# Tuning a minibinder against a Bifidobacterium protein

The target is an IrrE N-terminal-like domain-containing protein from Bifidobacterium.

Target sequence: MRNTLKVLISPHDTYGSLRLMADRLGVRVRSENIPGDDLCGYFEAWNNAIIIDRSMTYRGKRCTLVHELVHWSHGDFFHGSVIDSRLENRARREAAWLLVDPREYEQAESMYEGESKSIAIELDVTLQIIEDYRDMVLAPLRDQCAAL

Starting minibinder, 76 residues: MTMKEKLQAFVRIAARVADMDPDDAVAEITKELKERGVEQDDIDFFVEVFKNLSPEQKKELKAFVAEMEKEEAANN

In silico complex, binder last:
């Protein structure tokens, strides 16, 4: 599934440039210490705000901010008690699609013989983004082409 | 219009004009966004976005609209 954010977001955008883009879109981005170990960030639909865990690396913040901007683009709700896995899977797929240039991925995959961690470092994304790209973006595309 | 709605309108217009002469495309984007009541500051923002689109981004833009229309047809 495609997302309109593609015209605004490049795989090469820094965390800082993404924060400026979010501001231009009217989305408030704040860094906070998020309690617990499992949550990198979230989108507060009622506040039109994105919260990013202060403790992450800039690589992690960059990927998380894109993930939360995808939730913003769809108007997804997060209230801390129930997360619709379909909405989260959509956000993971679209974030990977936004953050990974297919040509750069192909070059990195060849260079590192498919080793995911090395590819993630090369493309300046988290390992999760590479895994999501393979599973949710690349694999469906290969299946679609094979069926022709 | 919300910024999300403005962005969605821009994307659809930009897909239609992606292969036009750049000056003609900008004029059409401006005209259509103005007709929808989009403020000039936001029109200027979207025009700048369009001018900076890479060939790959233009390809993805056209693919977005095509996929959306295909899904609409499949869901009817």
């Amino acid at each position: 599934m495609r997302n309109t954010l593609k015209v605004l977001i490049s795989p090469h955008d820094t965390y800082g440039s993404l924060r400026l883009m979010a501001d231009r879109l009217g989305v408030r981005v704040r860094s906070e210490n998020i309690p617990g170990d499992d949550l990198c960030g979230y989108f507060e639909a009622w506040n039109n705000a994105i919260i990013i865990d202060r403790s992450m690396t800039y690589r992690g913040k960059r990927c998380t901010l894109v993930h939360e901007l995808v939730h913003w683009s769809h108007g997804d709700f997060f209230h801390g008690s129930v997360i619709d896995s379909r909405l989260e899977n959509r956000a993971r797929r679209e974030a990977a699609w936004l953050l990974v240039d297919p040509r750069e991925y192909e070059q990195a995959e060849s260079m590192y013989e498919g080793e995911s961690k090395s590819i993630a470092i090369e493309l300046d994304v988290t390992l999760q983004i590479i895994e999501d790209y393979r599973d949710m973006v690349l694999a469906p595309l290969r299946d679609q082409c094979a069926a022709l | 219009m919300t910024m999300k709605e403005k962005l969605q309108a821009f994307v659809r217009i930009a897909a239609r004009v992606a292969d036009m002469d750049p000056d003609d495309a900008v004029a059409e984007i401006t005209k259509e966004l103005k007709e929808r009541g989009v403020e000039q500051d936001d029109i200027d923002f979207f025009v700048e976005v369009f001018k900076n689109l890479s060939p790959e981004q233009k390809k993805e833009l056209k693919a977005f609209v095509a996929e959306m229309e295909k899904e609409e047809a499949a869901n009817n």

All structures and binding outcomes here are computed, not measured.

## Helix 1 and helix 4

What happens when the binder's lysine 4 goes to methionine and glutamate 60 to threonine? Lys4, in helix 1, rests against the target's Trp72 and Ser73 and hydrogen-bonds to the Trp72 backbone. Glu60, in helix 4, forms a salt bridge with the target's Arg2 and touches Lys6 and Trp97.

Prediction: The mutant ranks about level with the starting design, which remains the current lead. Met4 keeps both neighbors without the hydrogen bond, and Thr60 makes no lasting contact. Neither polar interaction appears essential.

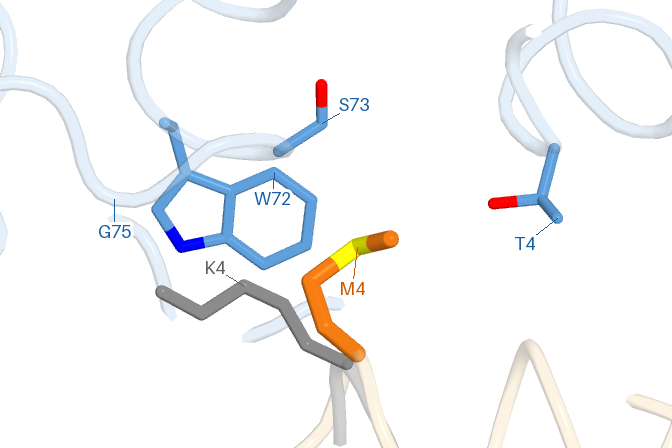
Lysine 4 to methionine beside the target's Trp72 and Ser73, with the old side chain gray, the new one orange and target residues blue. In every panel, a dashed line is a polar contact in that particular model; the text follows the consensus of the predictions, so the two can differ.

How about glutamate 60 to valine with phenylalanine 64 to glutamate? Glu60 supplies that bridge to the target's Arg2, while Phe64, a turn further along helix 4, lies against Arg2, Asn3 and Thr4.

Prediction: Binding is expected to stay much the same, so neither mutation is kept. Val60 still touches the target's Lys6 and Trp97, and Glu64 meets Arg2 and Trp97. Acquiring one acid near Arg2 while losing another may roughly cancel out.

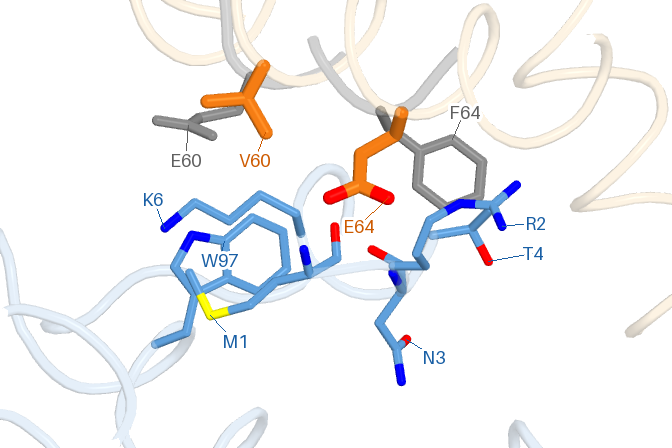
Phenylalanine 64 to glutamate and glutamate 60 to valine, with the target's Arg2, Thr4, Lys6 and Trp97.

What does phenylalanine 64 to aspartate do alone? The ring being replaced covers the target's Arg2, Asn3 and Thr4.

Prediction: This mutant ranks higher and becomes the current lead. Asp64 touches the target's Arg2 and Trp97 and forms a salt bridge with Arg2. Elsewhere, the binder's Phe45 picks up the target's Met21. An acid probably suits the positively charged arginine better than a bare ring does, though a small shift in the overall fit may also contribute.

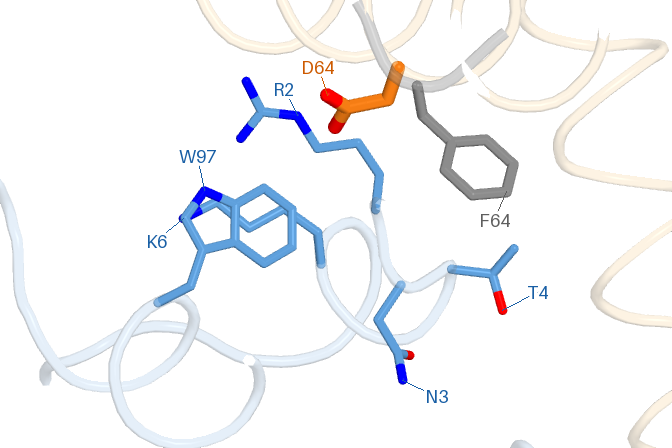
Phenylalanine 64 to aspartate among the target's Arg2, Asn3, Thr4 and Trp97.

## Around the target's Val7, Leu8 and Arg24

What follows from leucine 7 to proline together with aspartate 41 to tyrosine? The binder's Leu7, in helix 1, nestles against the target's Thr4 and Leu8. Asp41, in helix 3, has a backbone hydrogen bond with the target's Arg24.

Prediction: A large predicted loss rules this pair out, and the binder cannot be placed reliably on the target. Proline lacks the backbone NH needed within a helix, so it may distort helix 1 as well as remove leucine's hydrophobic contact. Tyr41 could share the blame.

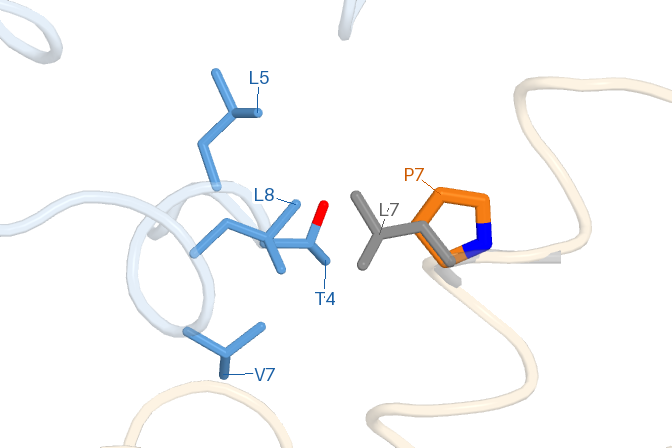
Leucine 7 to proline, overlaid on the earlier design's pose, near the target's Thr4 and Leu8.

Does it matter if aspartate 41 goes to serine and aspartate 64 to glutamate? In the current lead, Asp41 makes its backbone hydrogen bond with the target's Arg24, and Asp64 pairs with Arg2 beside Trp97.

Prediction: The ranking hardly moves, and the lead stands. Ser41 preserves the hydrogen bond, as a backbone interaction need not depend on the side chain. Glu64 retains both the salt bridge and the Trp97 contact.

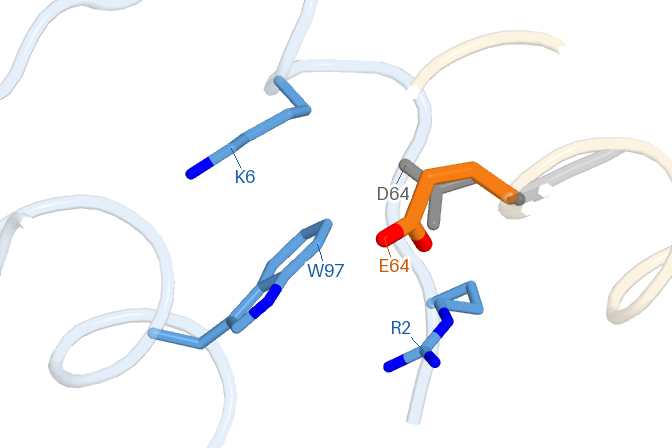
Aspartate 64 to glutamate with the target's Arg2, Lys6 and Trp97.

What about valine 49 to threonine? The binder's Val49, in helix 3, sits against the target's Val7 and Leu8.

Prediction: No real change in binding is expected, and valine stays. Thr49 touches the same residues. Threonine has nearly valine's branched shape, which suggests that fit matters more here than being wholly nonpolar.

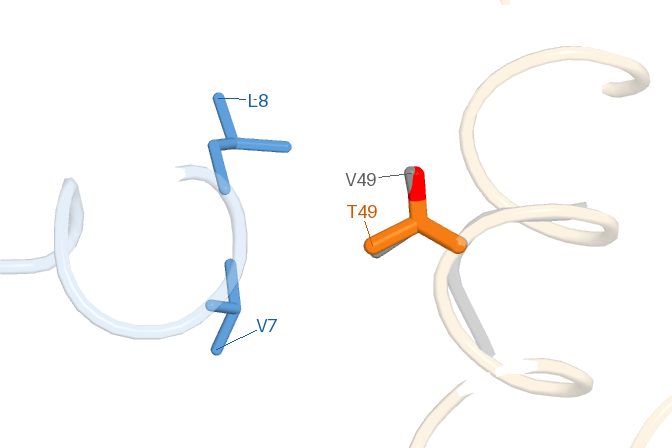
Valine 49 to threonine next to the target's Val7 and Leu8.

## Helices 1, 3 and 4 along the start of the target chain

How does the binder respond to alanine 9 to isoleucine plus methionine 68 to arginine? Ala9, in helix 1, has no consistent contact with the target, and Met68, in helix 4, only grazes the target's Thr4.

Prediction: It ranks alongside the current lead, and neither mutation is adopted. Ile9 stays clear of the target, Arg68 brushes Arg2 and Thr4, and the binder's Val11 loses touch with the target's Val7. Both mutated positions seem too peripheral to matter much.

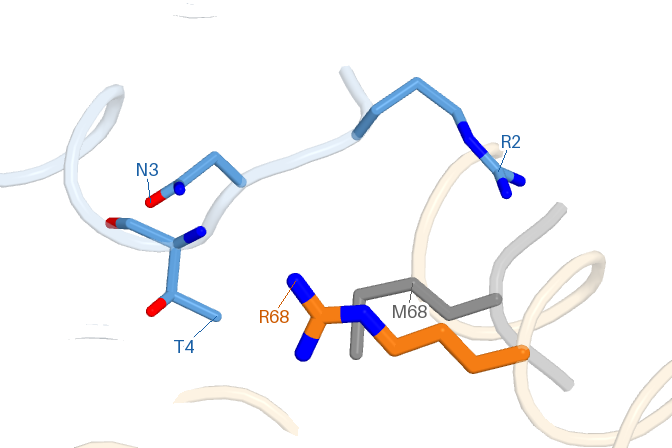
Methionine 68 to arginine near the target's Arg2, Asn3 and Thr4.

Where do aspartate 41 to glutamine and aspartate 64 to tyrosine leave the design? Asp41 holds the backbone hydrogen bond with the target's Arg24, and Asp64 the salt bridge with Arg2 and a contact with Trp97.

Prediction: This mutant is expected to be a weaker binder and is set aside. Gln41 keeps the hydrogen bond, while Tyr64 lies against the target's Met1, Arg2 and Thr4 with no salt bridge. The binder's Glu60 settles against the target's Lys6, and Phe45 leaves Met21. Trading the acid at 64 for a ring is the likelier cause, since it largely reverses the earlier gain, but Gln41 cannot be excluded.

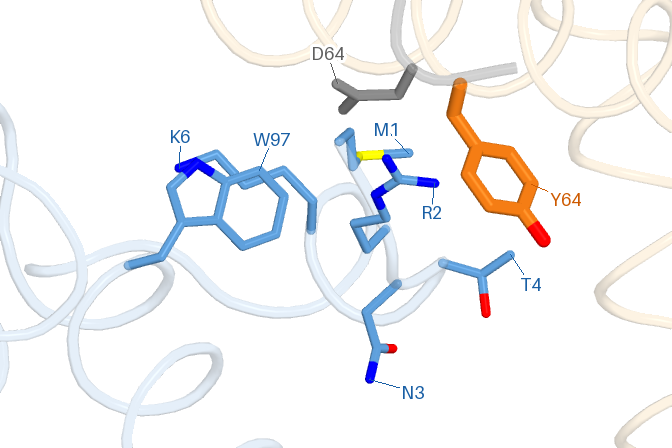
Aspartate 64 to tyrosine with the target's Met1, Arg2, Thr4 and Trp97.

What comes of phenylalanine 10 to valine with valine 49 to phenylalanine? The binder's Phe10, in helix 1, just reaches the target's Val7, while Val49 fits against Val7 and Leu8.

Prediction: The pair ranks far lower and is dropped, with no trustworthy arrangement of the complex emerging. A ring at 49 may be too bulky for a space that accepts valine and threonine. Shrinking Phe10 could also loosen the binder's own core, and the two effects cannot be separated.

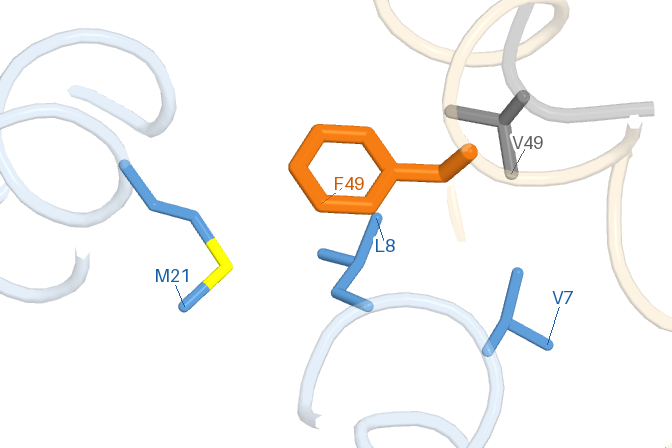
Valine 49 to phenylalanine beside the target's Val7, Leu8 and Met21.

## Charges around the target's Arg2

Is there any effect from lysine 31 to glutamate and alanine 63 to glutamate? Neither Lys31, in the binder's helix 2, nor Ala63, in helix 4, makes regular contact with the target.

Prediction: Modelled binding is essentially unchanged, so the lead carries on. Glu31 remains away from the interface, and Glu63 only skims the target's Arg2. Extra negative charge that forms no definite pairing seems to add little.

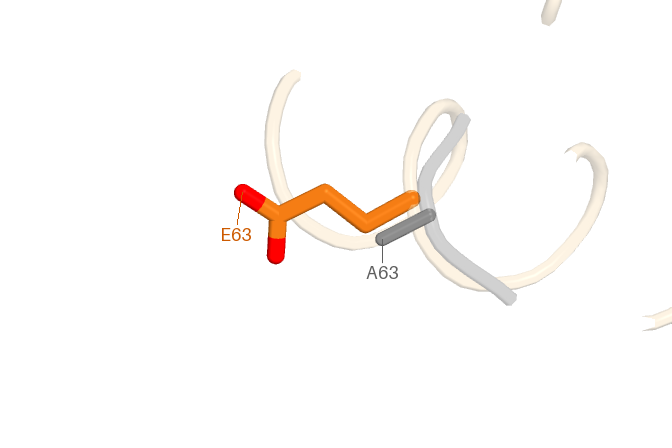
Alanine 63 to glutamate, with no target residue close enough to be drawn.

And glutamate 67 to arginine? This helix 4 glutamate lightly touches the target's Arg2.

Prediction: The mutant ranks neither better nor worse and is not kept. Arg67 puts a positive charge close to the target's positive Arg2. Any repulsion appears to cost little, perhaps because long, flexible side chains at an edge are screened by water.

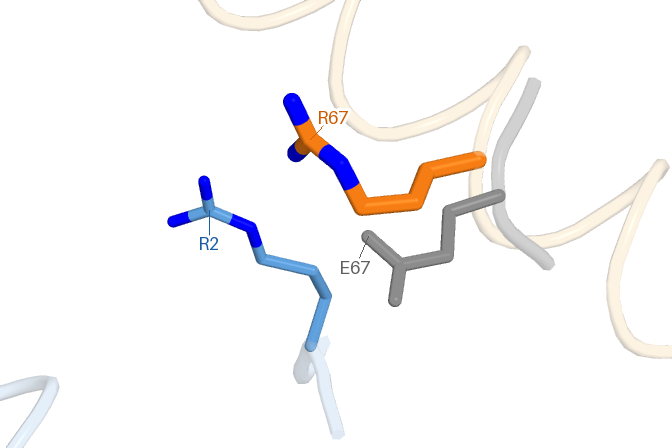
Glutamate 67 to arginine near the target's Arg2.

What does aspartate 64 to glutamate do without an accompanying mutation? Asp64 touches the target's Trp97 and forms the salt bridge with Arg2.

Prediction: It is roughly a tie, and Asp64 stays. Glu64 keeps the Trp97 contact but this time shows no bridge to Arg2. Since glutamate ranks about the same with or without that bridge, having an acid in the neighborhood may count for more than one exact geometry.

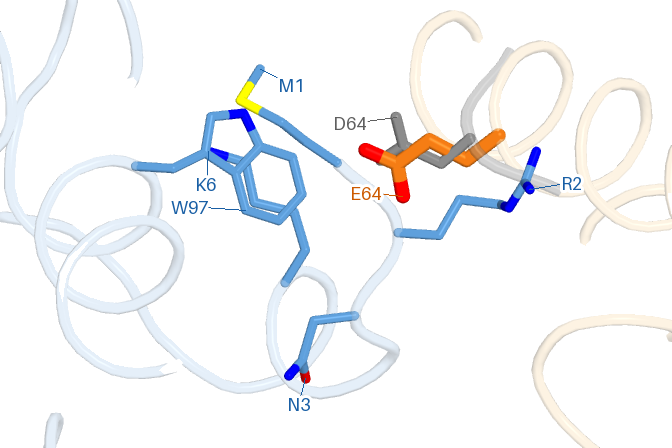
Aspartate 64 to glutamate with the target's Arg2, Asn3, Lys6 and Trp97.

## Helix 3 and its neighbors

How do aspartate 42 to glutamate and methionine 68 to threonine fare together? The binder's Asp42, in helix 3, forms a salt bridge with the target's Arg24, and Met68 has only a glancing contact with Thr4.

Prediction: They leave the ranking about where it is and are not carried forward. Glu42 holds no stable contact, and Thr68 hydrogen-bonds to the backbone of the target's Met1. The target's Arg24 loses its hydrogen bond with Asp41 but gains a salt bridge with the binder's Glu48. The binder's Phe45 moves from the target's Met21 to Leu25, and Met3 reaches Trp72. The new contacts plausibly make up for the lost ones.

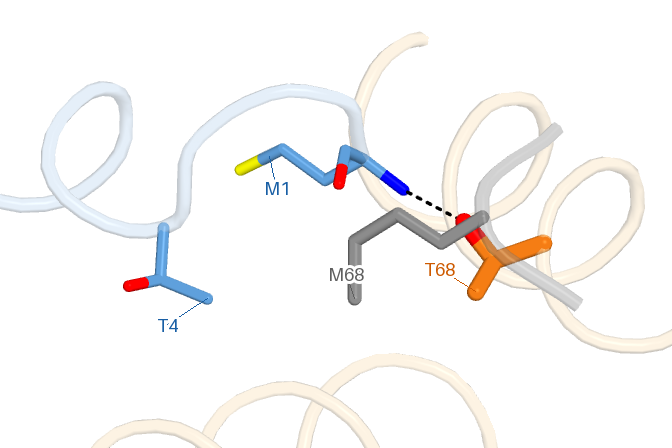
Methionine 68 to threonine beside the target's Met1 and Thr4.

What is the result of leucine 7 to tryptophan with phenylalanine 45 to leucine? The binder's Leu7 lies against the target's Thr4 and Leu8, and Phe45, in helix 3, spans Leu8, Met21 and Arg24.

Prediction: These mutations are predicted to diminish binding sharply and are discarded. No dependable binding position is found. Both new residues are hydrophobic, so shape is the likely problem: tryptophan may crowd the target's Leu8, while leucine may cover too little of the surface under Phe45.

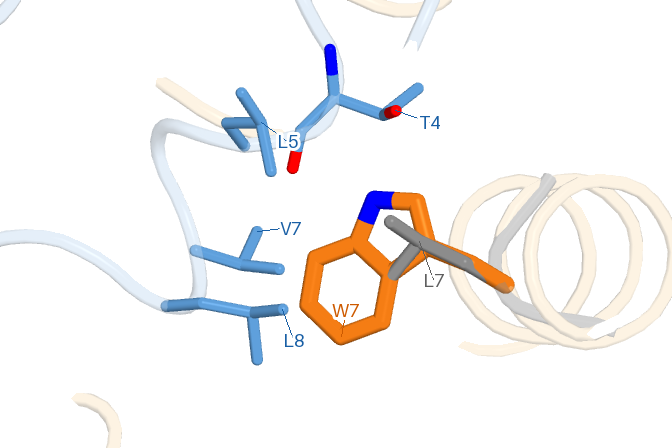
Leucine 7 to tryptophan, superimposed on the earlier design's pose, with the target's Thr4 and Leu8.

What if the mutations are leucine 7 to threonine and phenylalanine 45 to glutamine? The original side chains both touch the target's Leu8, with Leu7 also reaching Thr4 and Phe45 reaching Met21 and Arg24.

Prediction: This mutant ranks far worse, with its placement on the target uncertain, and the lead is retained. Smaller, polar side chains probably leave the hydrophobic patch poorly covered. With both changed at once, neither can be singled out.

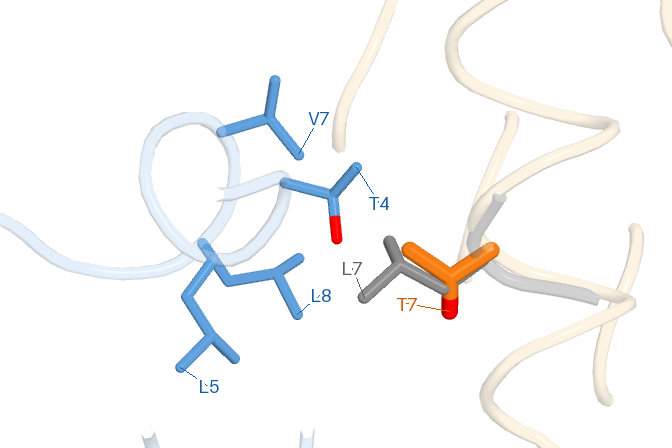
Leucine 7 to threonine, placed on the earlier design's pose, near the target's Thr4 and Leu8.

## Helix 4 and the start of helix 1

What does glutamate 60 to glycine change? In the current lead, Glu60 makes only a faint contact with the target's Lys6.

Prediction: Binding is expected to hold steady, and the mutation is not taken up. Gly60 has no persistent contact, while the binder's Glu67 moves against the target's Arg2. Together with the threonine and valine mutants, this suggests that position 60 contributes little.

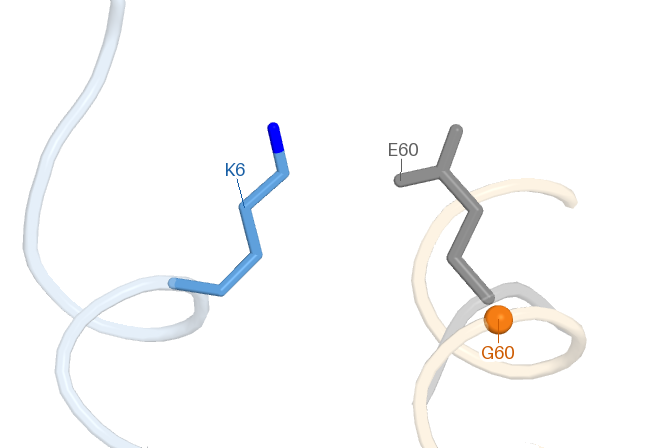
Glutamate 60 to glycine near the target's Lys6.

How does aspartate 42 to methionine combine with glutamate 71 to aspartate? Asp42 pairs with the target's Arg24, and Glu71, in the binder's helix 4, rests on the target's Met1.

Prediction: The result is a predicted loss, so both are left behind. Met42 only brushes Arg24, while Asp71 forms a salt bridge with the target's Arg2. The binder's Phe10 gains contact with the target's Val7, and Phe45 loses Met21. Unlike in the Glu42 mutant, no replacement bridge to Arg24 appears, and another acid at Arg2 may be poor compensation. Neither mutation is tested alone, however.

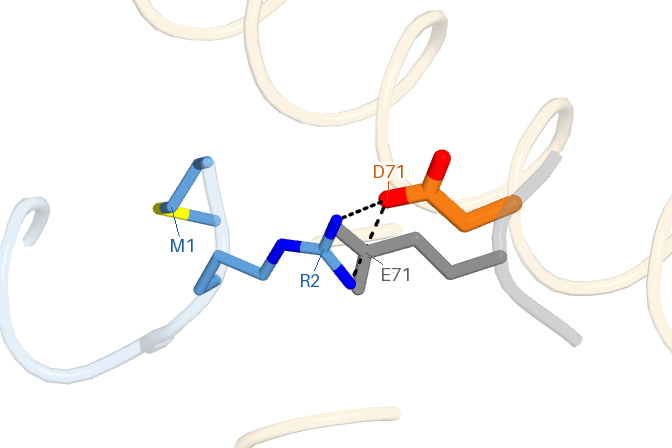
Glutamate 71 to aspartate with the target's Met1 and Arg2.

What about leucine 61 to phenylalanine? Leu61, in the binder's helix 4, is only just in contact with the target's Val7.

Prediction: The mutant ranks lower, and leucine stays. Phe61 makes fuller contact with Val7, so the contacts do not explain the loss. The larger ring might disturb how the binder's own helices fit together.

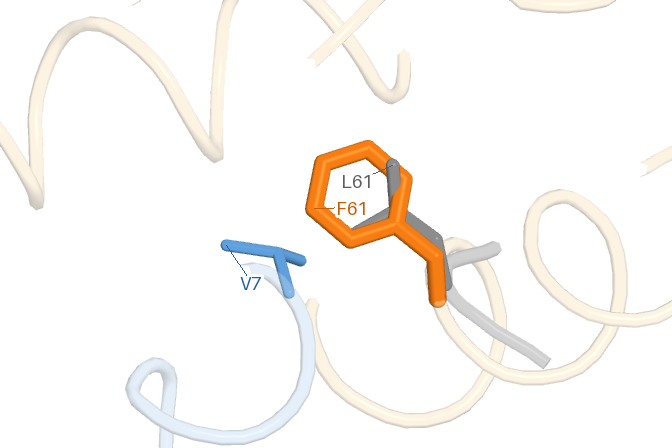
Leucine 61 to phenylalanine beside the target's Val7.

What happens with lysine 4 to proline and glutamate 56 to lysine? In the current lead, Lys4 leans on the target's Trp72 and Ser73, while Glu56, in helix 4, has no regular partner on the target.

Prediction: The pair is predicted to boost binding greatly, and this mutant becomes the current lead. Pro4 keeps the Trp72 and Ser73 contacts, and the binder's Met3 now reaches Trp72 too. Lys56 lies near the target's Arg103, a meeting of like charges with no obvious benefit. Proline is well tolerated in a helix's first turn, so it may steady the start of helix 1 against the tryptophan, something methionine at 4 would not do. Still, the contacts hardly account for so large a gain, and neither mutation can be credited alone.

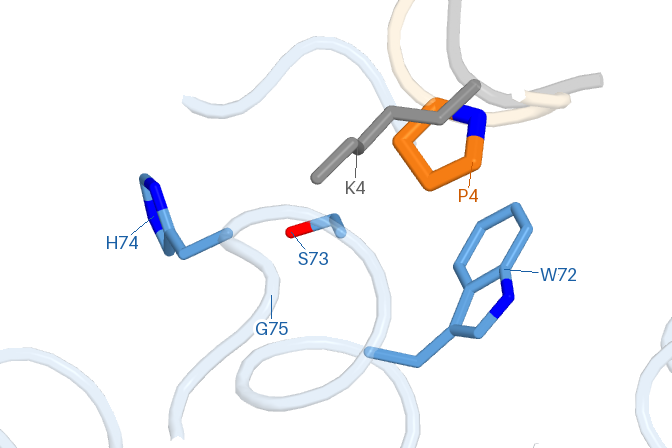
Lysine 4 to proline with the target's Trp72, Ser73, His74 and Gly75.

## What this target wants

The best design overall carries lysine 4 to proline, glutamate 56 to lysine and phenylalanine 64 to aspartate. It ranks far higher than the starting design, and its interface is predicted with confidence.

Final sequence: MTMPEKLQAFVRIAARVADMDPDDAVAEITKELKERGVEQDDIDFFVEVFKNLSPKQKKELKADVAEMEKEEAANN

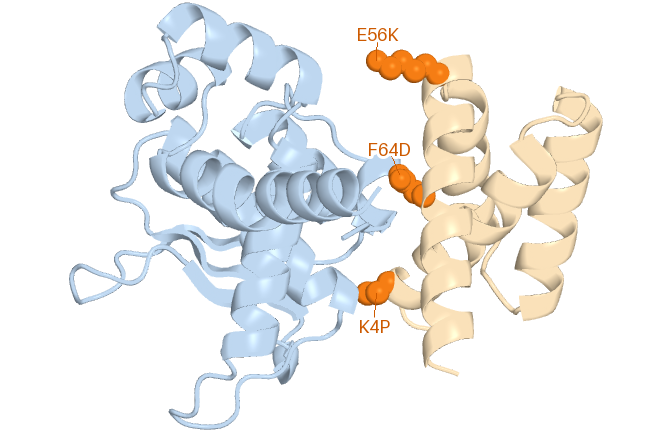
The whole final complex, with the target pale blue, the binder pale orange and the side chains that differ from the start as orange spheres.

The predictions favor a closely fitted hydrophobic center: leucine at binder position 7, phenylalanine at 45 and a small branched residue, valine or threonine, at 49. These meet around the target's Leu8, with the binder's Val11 alongside on the target's Thr4 and Val7. Every large predicted loss involves position 7, 45 or 49, though always in a double mutant.

Around that center, the predictions favor aspartate or glutamate at binder position 64 facing the target's Arg2, and an acid on helix 3, such as Asp42, able to pair with the target's Arg24. They also favor Pro4 and Lys56 as a pair, with the binder's Met3 and Pro4 against the target's Trp72. Binder positions 9, 31, 60, 63, 67 and 68 appear tolerant of the substitutions tried.

The changes to avoid, on these predictions, are proline or a very different size at 7, a smaller or polar side chain at 45, and an aromatic ring at 49, 61 or 64.